The target is a Roadblock/LAMTOR2 domain-containing protein from Trichoplax.

Target sequence: MNDYDNEVSSPCMLKTKVLHEILNEAHSSDIVGIVLMTLEGSLVAYTNRNTDEDSTSSAAIASNIWSSYVHLGQMVLYSDDLDMIMIDGKDGQVVISNAANMLLCIFAKPSAAMGLIKAKAQILCRHLDKPLRSLKQQG

Starting nanobody, numbered sequentially along the chain: QVQLVESGGGLVQVGGSLRLSCVVSGSLFSLDEVGWYRQAPGKRREMVADINILDTTTYAGSVKGRFTISRDNAKKTSYLQMNNVKPEDTGVYYCRLDSLPDYWGQGTQVTVSS

Structure prediction before any mutation:
Amino acid sequence: MNDYDNEVSSPCMLKTKVLHEILNEAHSSDIVGIVLMTLEGSLVAYTNRNTDEDSTSSAAIASNIWSSYVHLGQMVLYSDDLDMIMIDGKDGQVVISNAANMLLCIFAKPSAAMGLIKAKAQILCRHLDKPLRSLKQQG
Amino acid sequence: QVQLVESGGGLVQVGGSLRLSCVVSGSLFSLDEVGWYRQAPGKRREMVADINILDTTTYAGSVKGRFTISRDNAKKTSYLQMNNVKPEDTGVYYCRLDSLPDYWGQGTQVTVSS
């Protein structure tokens, strides 16, 4: 039996679990959920406090919002450099950020300080950079 | 397996100074708001100082101007500098990470003597 083959086939699944663990460490009392997705809206990871169905719906919605703003920026500013979307609604707050060409989405309570949620998204993107780049190289 | 270990407690004379440390392991730390709390004999645990991930600090009125909270993310450590201590500062001091669930240290005793 070749241990080399087992090591190659295992790392992708372990790295997905690492993504879930990183997201869970960012969770706090002001956060409703955290979702990571592809630019196309495919779910990659989410916090323990989300269901698969809720997270899949959130991923699809966030990717559509992101795409709409990218197209708007291209039409108005001839720019592709969207960094972050912040939505402050009466029922909650949403931050969508680019993380290694994937999307990180944080849902927060209406009482949350938007500046702190933004900072958390930025710090979280930094922690996700290596794991996400490693996952893309394998896939 | 997040663990918080407080140190630096002990006996200090009124008007003196003491620095408490809280070393955190098993957490990214930079994503955590850190708080210091204290519990005097026969009293409820009360907030003393808090520092968020942007280094914004908040203090209980009874310690403002005398205590300073800080953090060092590279060392995963929070500090509580206690200056001009008073007898009412006597108690067990705990550090806390704001998460779900909250994580707490075991506490370190501070005793202010005249």

The structures and all effects on binding described here are computed estimates, plausible perhaps, but never measured.

## Mutant 1: S27T + D98L

The binder's Ser27, in CDR1, grazes target Glu25, while its Asp98, in CDR3, brushes target Ser28 and Ser29. Together, S27T + D98L is computed to be unfavorable, and the starting design is kept. The mutant has no reliable placement on the target. Leucine may be poorly suited to a polar loop, but the two replacements cannot be judged separately.

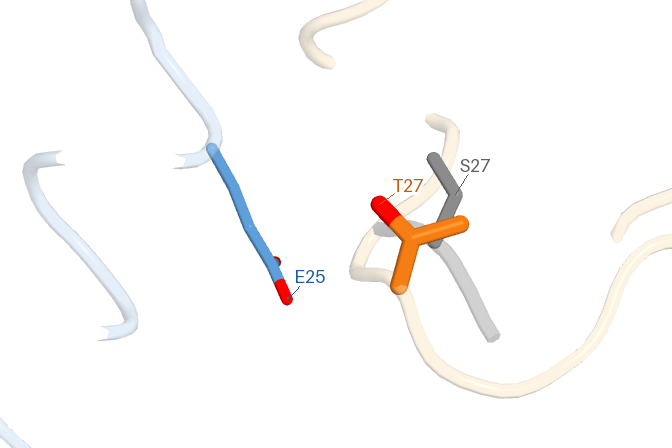
S27T near target Glu25, with the old side chain in gray, the new one in orange and target residues in blue. Dashes in these pictures mark polar contacts in a single prediction; the text follows the consensus of the predictions, so the two can differ.

## Mutant 2: I53V + S99E

Ile53 of CDR2 rests against target Ala119, Lys120 and Ile123, and Ser99 of CDR3 lightly meets target His27 and Ser28. With I53V + S99E the ranking is essentially unchanged, so neither replacement is adopted. Val53 trades Ala119 for Leu116, and Glu99 remains marginal while also reaching target Glu25. A smaller branched hydrophobe appears able to serve on this helix.

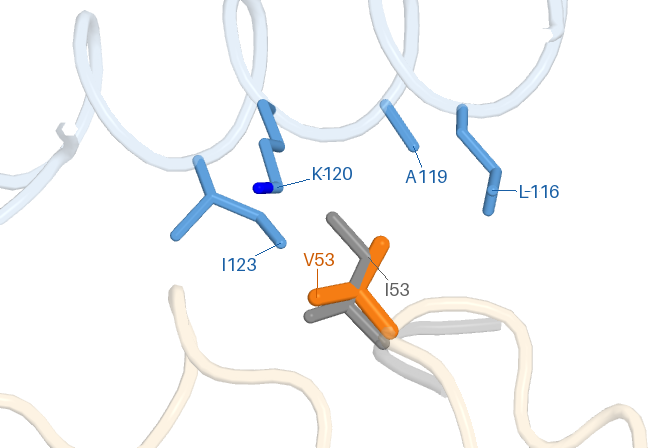
I53V among target Leu116, Ala119, Lys120 and Ile123.

## Mutant 3: N52L

The binder's Asn52 lies against target Leu116. When N52L is made alone, the modelled interaction gets weaker, and the binding geometry becomes uncertain. Pairing two leucines might seem attractive, but the asparagine amide may help shape CDR2 through hydrogen bonds that leucine cannot make. Asn52 stays.

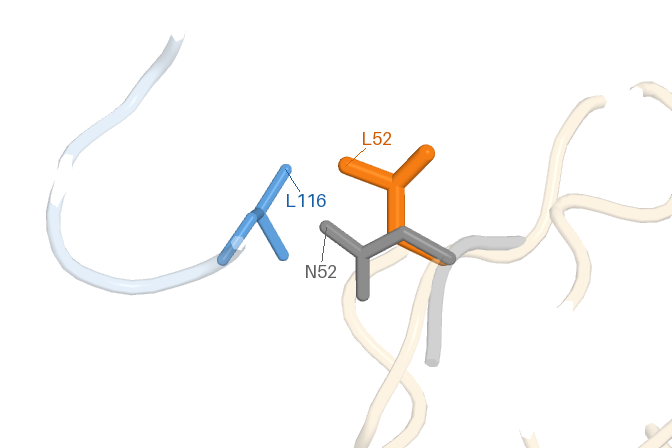
N52L beside target Leu116, with the mutant overlaid on the earlier design's pose.

## Mutant 4: I53L + L54P

Binder Ile53 covers target Ala119, Lys120 and Ile123, and neighboring Leu54 contacts target Leu116 and Ala119. The I53L + L54P mutant ranks lower than the starting design and is set aside. Its position on the target is unresolved. Proline restricts the backbone and might distort CDR2, although the altered branching at position 53 could also contribute.

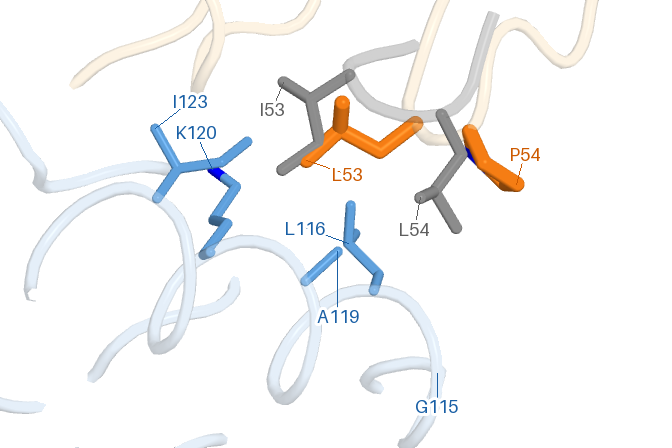
I53L + L54P facing target Leu116, Ala119, Lys120 and Ile123.

## Mutant 5: S30I + L54F

In CDR1, Ser30 forms a hydrogen bond with target His127, and in CDR2, Leu54 sits against target Leu116 and Ala119. Combining S30I + L54F weakens the modelled interaction, and the pair is dropped. No dependable complex emerges. Isoleucine lacks the serine hydroxyl and phenylalanine adds bulk, so either could be responsible.

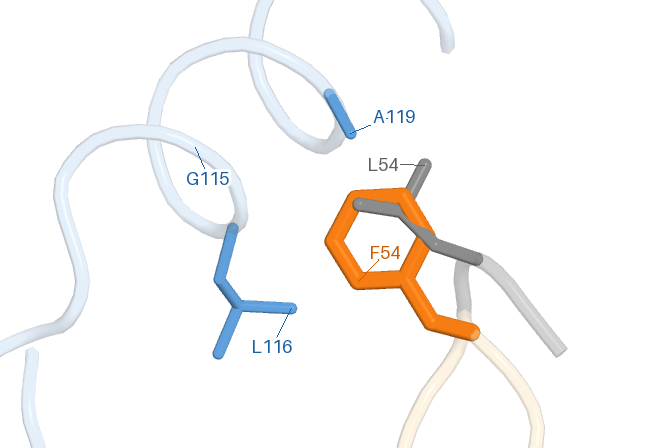
L54F near target Gly115, Leu116 and Ala119.

## Mutant 6: L28F + P101S

Binder Leu28 leans on target Glu25 and His127 and makes a backbone hydrogen bond to Glu25, whereas Pro101 has no persistent contact with the target. L28F + P101S ranks lower, leaving the starting design in place. With the docking uncertain, the ring's fit cannot be assessed, and losing the proline might loosen CDR3 independently.

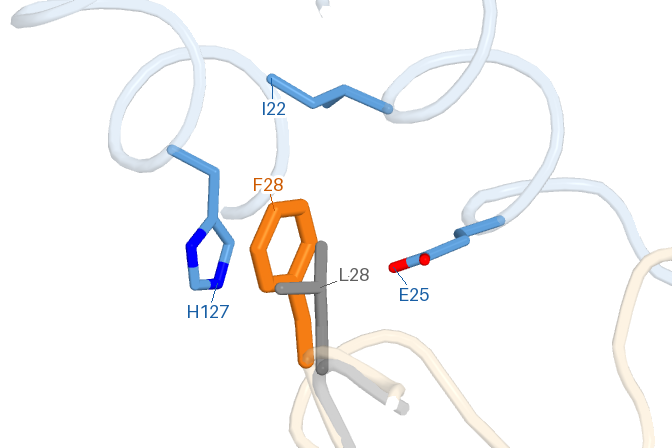
L28F beside target Ile22, Glu25 and His127.

## Mutant 7: D98Y + S99P

Binder Asp98 and Ser99 skim the target loop that runs from His27 to Ser29. The double replacement D98Y + S99P is computed to be unfavorable and is not retained. The prediction does not settle on a binding mode. A large ring followed by a rigid proline may change how CDR3 approaches the loop.

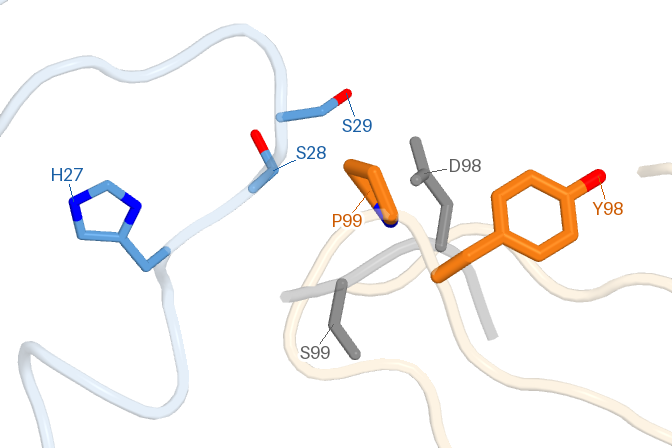
D98Y + S99P alongside target His27, Ser28 and Ser29.

## Mutant 8: L28R + I53P

Binder Leu28 contacts target Glu25 and His127, and Ile53 meets target Ala119, Lys120 and Ile123. For L28R + I53P, the modelled interaction gets weaker, so the starting design stands. No trustworthy arrangement is found. Arginine could in principle complement Glu25, but any benefit may be hidden by a proline that alters both the backbone and the nonpolar surface of CDR2.

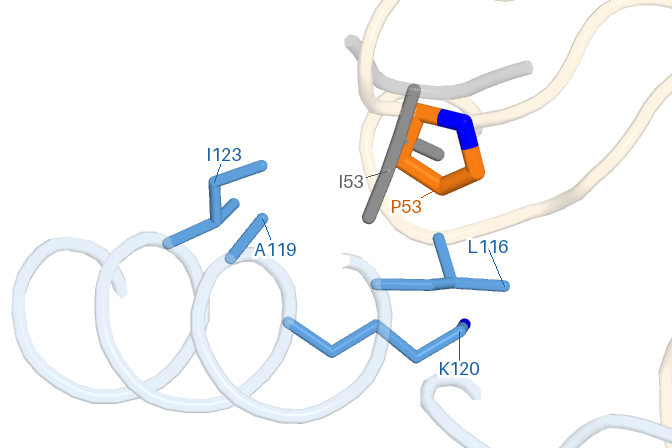
I53P opposite target Leu116, Ala119, Lys120 and Ile123.

## Mutant 9: L54F

Here L54F is made alone, replacing the binder leucine that touches target Leu116 and Ala119. It ranks lower and is discarded. The placement is again uncertain, which suggests that a broad, flat ring fits this part of the helix less well than a branched aliphatic chain. This replacement could account for mutant 5, leaving the effect of S30I unknown.

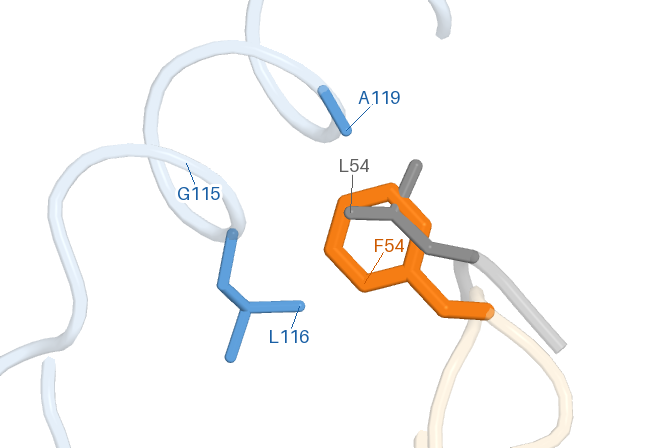
L54F with target Gly115, Leu116 and Ala119.

## Mutant 10: N52P + D98W

Binder Asn52 adjoins target Leu116, and Asp98 makes glancing contact with target Ser28 and Ser29. N52P + D98W is computed to be strongly unfavorable, and neither is kept. The mutant cannot be positioned with confidence. Losing the amide may hurt, as proposed for N52L, and tryptophan may be too bulky for the serine loop, but their shares are unknown.

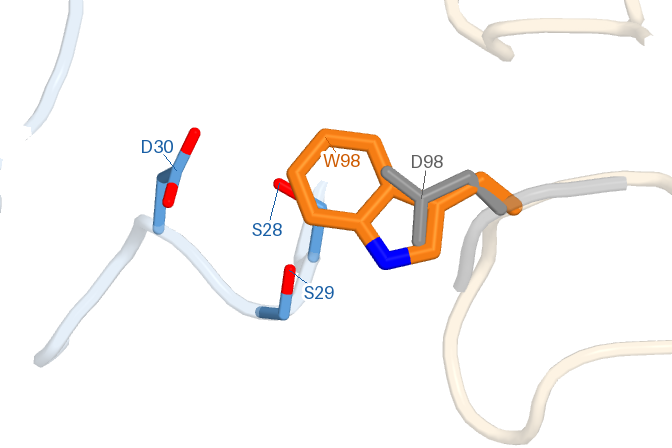
D98W near target Ser28, Ser29 and Asp30, with the mutant overlaid on the earlier design's pose.

## Mutant 11: L28K + L54I

Binder Leu28 lies against target Glu25 and His127, and Leu54 against target Leu116 and Ala119. With L28K + L54I the modelled interaction gets stronger, making this the best design so far.

Lys28 preserves the leucine's contacts, including the backbone hydrogen bond to Glu25, while Ile54 keeps only Leu116. Elsewhere, binder Phe29 gains a backbone hydrogen bond to Glu25, and binder Leu100 leaves target Ser28. Binder Asp32 and Glu33 also come close to the like charges of target Glu25 and Asp30, respectively. A better seating of CDR1 may outweigh these costs, but neither replacement can be credited alone.

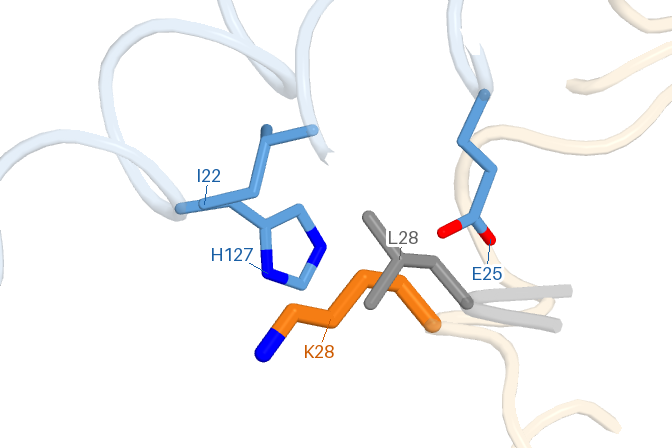
L28K next to target Ile22, Glu25 and His127.

## Mutant 12: E33D

Binder Glu33 forms a salt bridge with target Lys120 but also sits near the negative charge of target Asp30. E33D, which shortens the side chain by one carbon, is computed to be favorable and is carried forward. Asp33 loses the salt bridge and remains near Asp30, so the contacts do not explain the gain. The shorter side chain may simply be easier to accommodate.

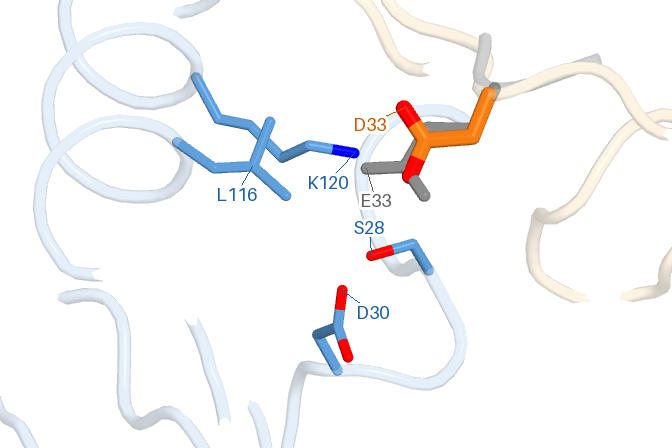
E33D amid target Ser28, Asp30, Leu116 and Lys120.

## Mutant 13: K28Y + D98S

Binder Lys28 contacts target Glu25 and His127. Asp98 by now nestles against target Ser28 and Ser29, hydrogen bonding to both the side chain and backbone of Ser29. K28Y + D98S ranks far lower than the best design so far and is rejected.

Tyr28 keeps the lysine's contacts and adds target Ile22, but Ser98 has no lasting hold on the target. Binder Asn52 also separates from Leu116, Ser99 from Glu25, and Asp33 from Asp30. The likeliest cause is loss of the carboxylate that anchors CDR3, although this pair does not isolate it.

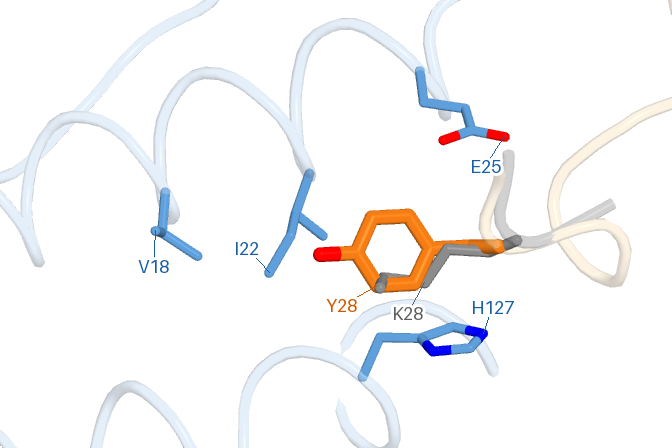
K28Y with target Val18, Ile22, Glu25 and His127.

## Mutant 14: D33E + L100F

Binder Asp33 lies near target Asp30. Leu100 rests on target Asn24, His27 and Arg49 and shares a main-chain hydrogen bond with Asn24. The modelled interaction is weaker for D33E + L100F, so both are left out.

Phe100 adds contact with target Asn48 and a main-chain hydrogen bond with His27, while Glu33 stays near Asp30 without recovering its salt bridge. Reversing the favorable E33D plausibly contributes to the decline, so the ring's own effect is unclear. Additional contacts evidently do not guarantee a higher rank.

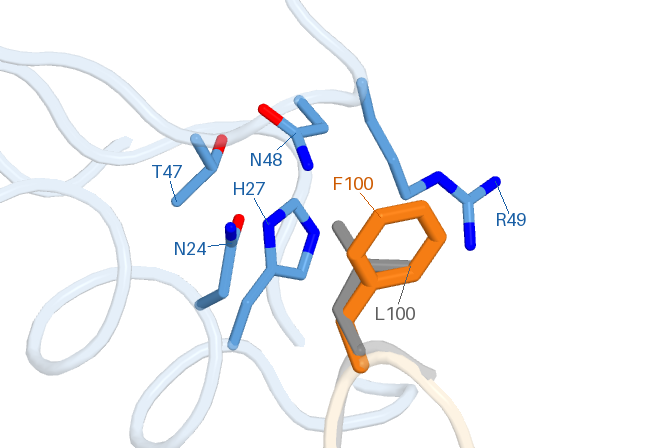
L100F against target Asn24, His27, Asn48 and Arg49.

## Mutant 15: I54M + D98T

Binder Ile54 touches target Leu116, and Asp98 contacts target Ser28 while hydrogen bonding to Ser29. Under I54M + D98T the modelled interaction gets much weaker, and the best design so far is unchanged. No credible binding geometry remains. Like serine, threonine probably cannot stand in for the carboxylate, though the more flexible methionine may share the responsibility.

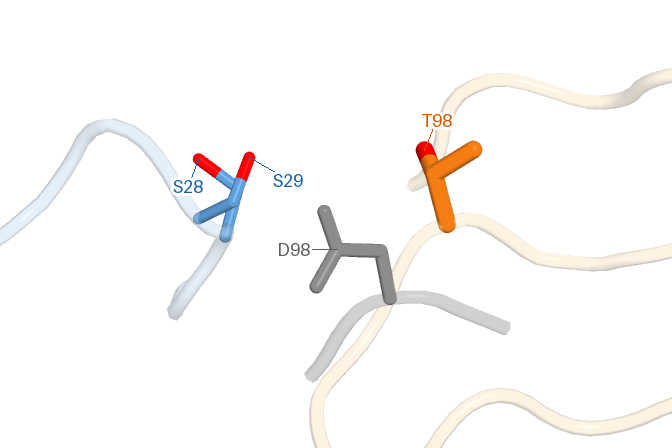
D98T beside target Ser28 and Ser29.

## Mutant 16: K28Y + S99T

Binder Lys28 lies along target Glu25 and His127, and Ser99 also contacts Glu25. K28Y + S99T ranks higher, and both replacements are adopted.

Tyr28 again reaches target Ile22 while keeping the earlier contacts and the backbone hydrogen bond. Thr99 stays against Glu25, and binder Asp33 gains a salt bridge with target Lys120. The ring may span the two target helices more fully, though the threonine could contribute too. Since K28Y appears in both this mutant and mutant 13, D98S becomes the stronger suspect for that earlier decline.

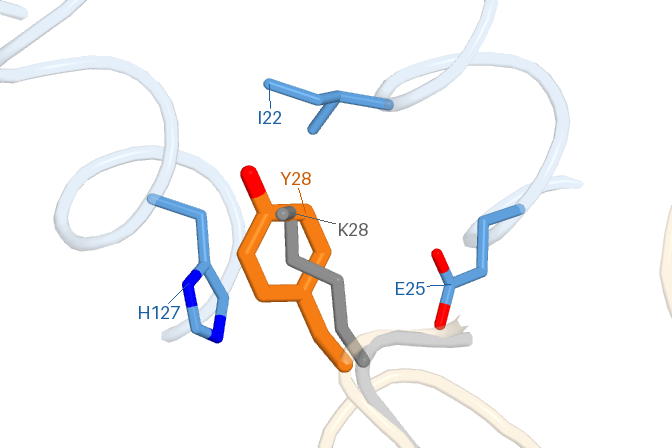
K28Y among target Ile22, Glu25 and His127.

## Mutant 17: F29D + L100Q

Binder Phe29 makes a backbone hydrogen bond to target Glu25, while Leu100 contacts target Asn24 and His27 and bonds to the Asn24 main chain. F29D + L100Q is computed to be highly unfavorable and is not kept. The complex is no longer reliably defined. Aspartate may be repelled by Glu25 or remove a ring that supports CDR1, and glutamine gives up a nonpolar surface.

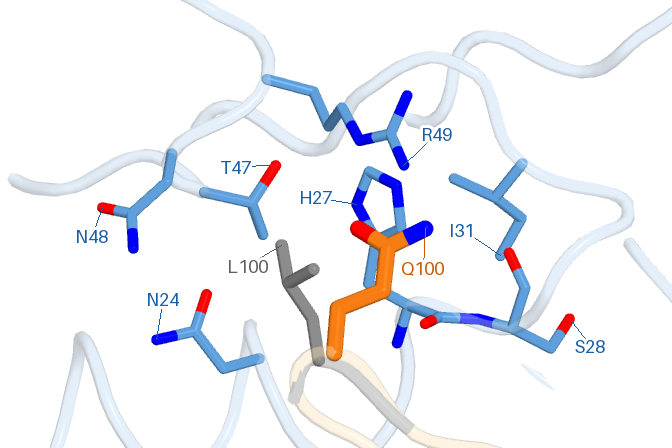
L100Q near target Asn24, His27, Ser28 and Arg49, with the mutant overlaid on the earlier design's pose.

## What the target asks of a binder

The best design overall is mutant 16, which differs from the start by L28Y + E33D + L54I + S99T. It ranks far higher than the starting nanobody, and its interface is predicted with confidence.

Final sequence: QVQLVESGGGLVQVGGSLRLSCVVSGSYFSLDDVGWYRQAPGKRREMVADINIIDTTTYAGSVKGRFTISRDNAKKTSYLQMNNVKPEDTGVYYCRLDTLPDYWGQGTQVTVSS

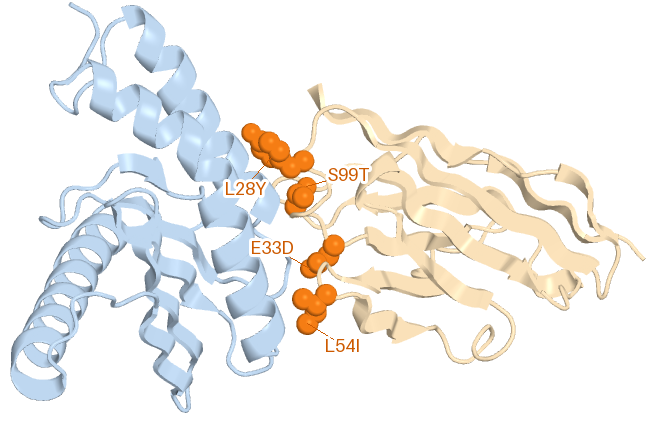
The whole final complex, with the target in pale blue, the binder in pale orange and side chains that differ from the start as orange spheres.

The predictions favor a CDR1 that bridges the target helices bearing Glu25 and His127. Binder Tyr28 provides a broad surface, the backbones of residues 28 and 29 bond to Glu25, and Ser30 bonds to His127. Leu31, which is never varied, supplies nonpolar contact with target Ala26, Ile123 and Leu124. At position 33, the shorter aspartate is preferred to glutamate near target Lys120.

Around target Leu116, the predictions favor keeping binder Asn52, followed by branched aliphatic side chains at 53 and 54. In CDR3, they favor aspartate at 98 for hydrogen bonding to target Ser29, accept threonine at 99, and retain leucine at 100 against target Asn24 and His27.

The clearest replacements to avoid are N52L and L54F, each computed to be unfavorable alone. Every mutant that removes Asp98 or introduces a proline into CDR2 or CDR3 also ranks lower, although that evidence comes entirely from paired replacements.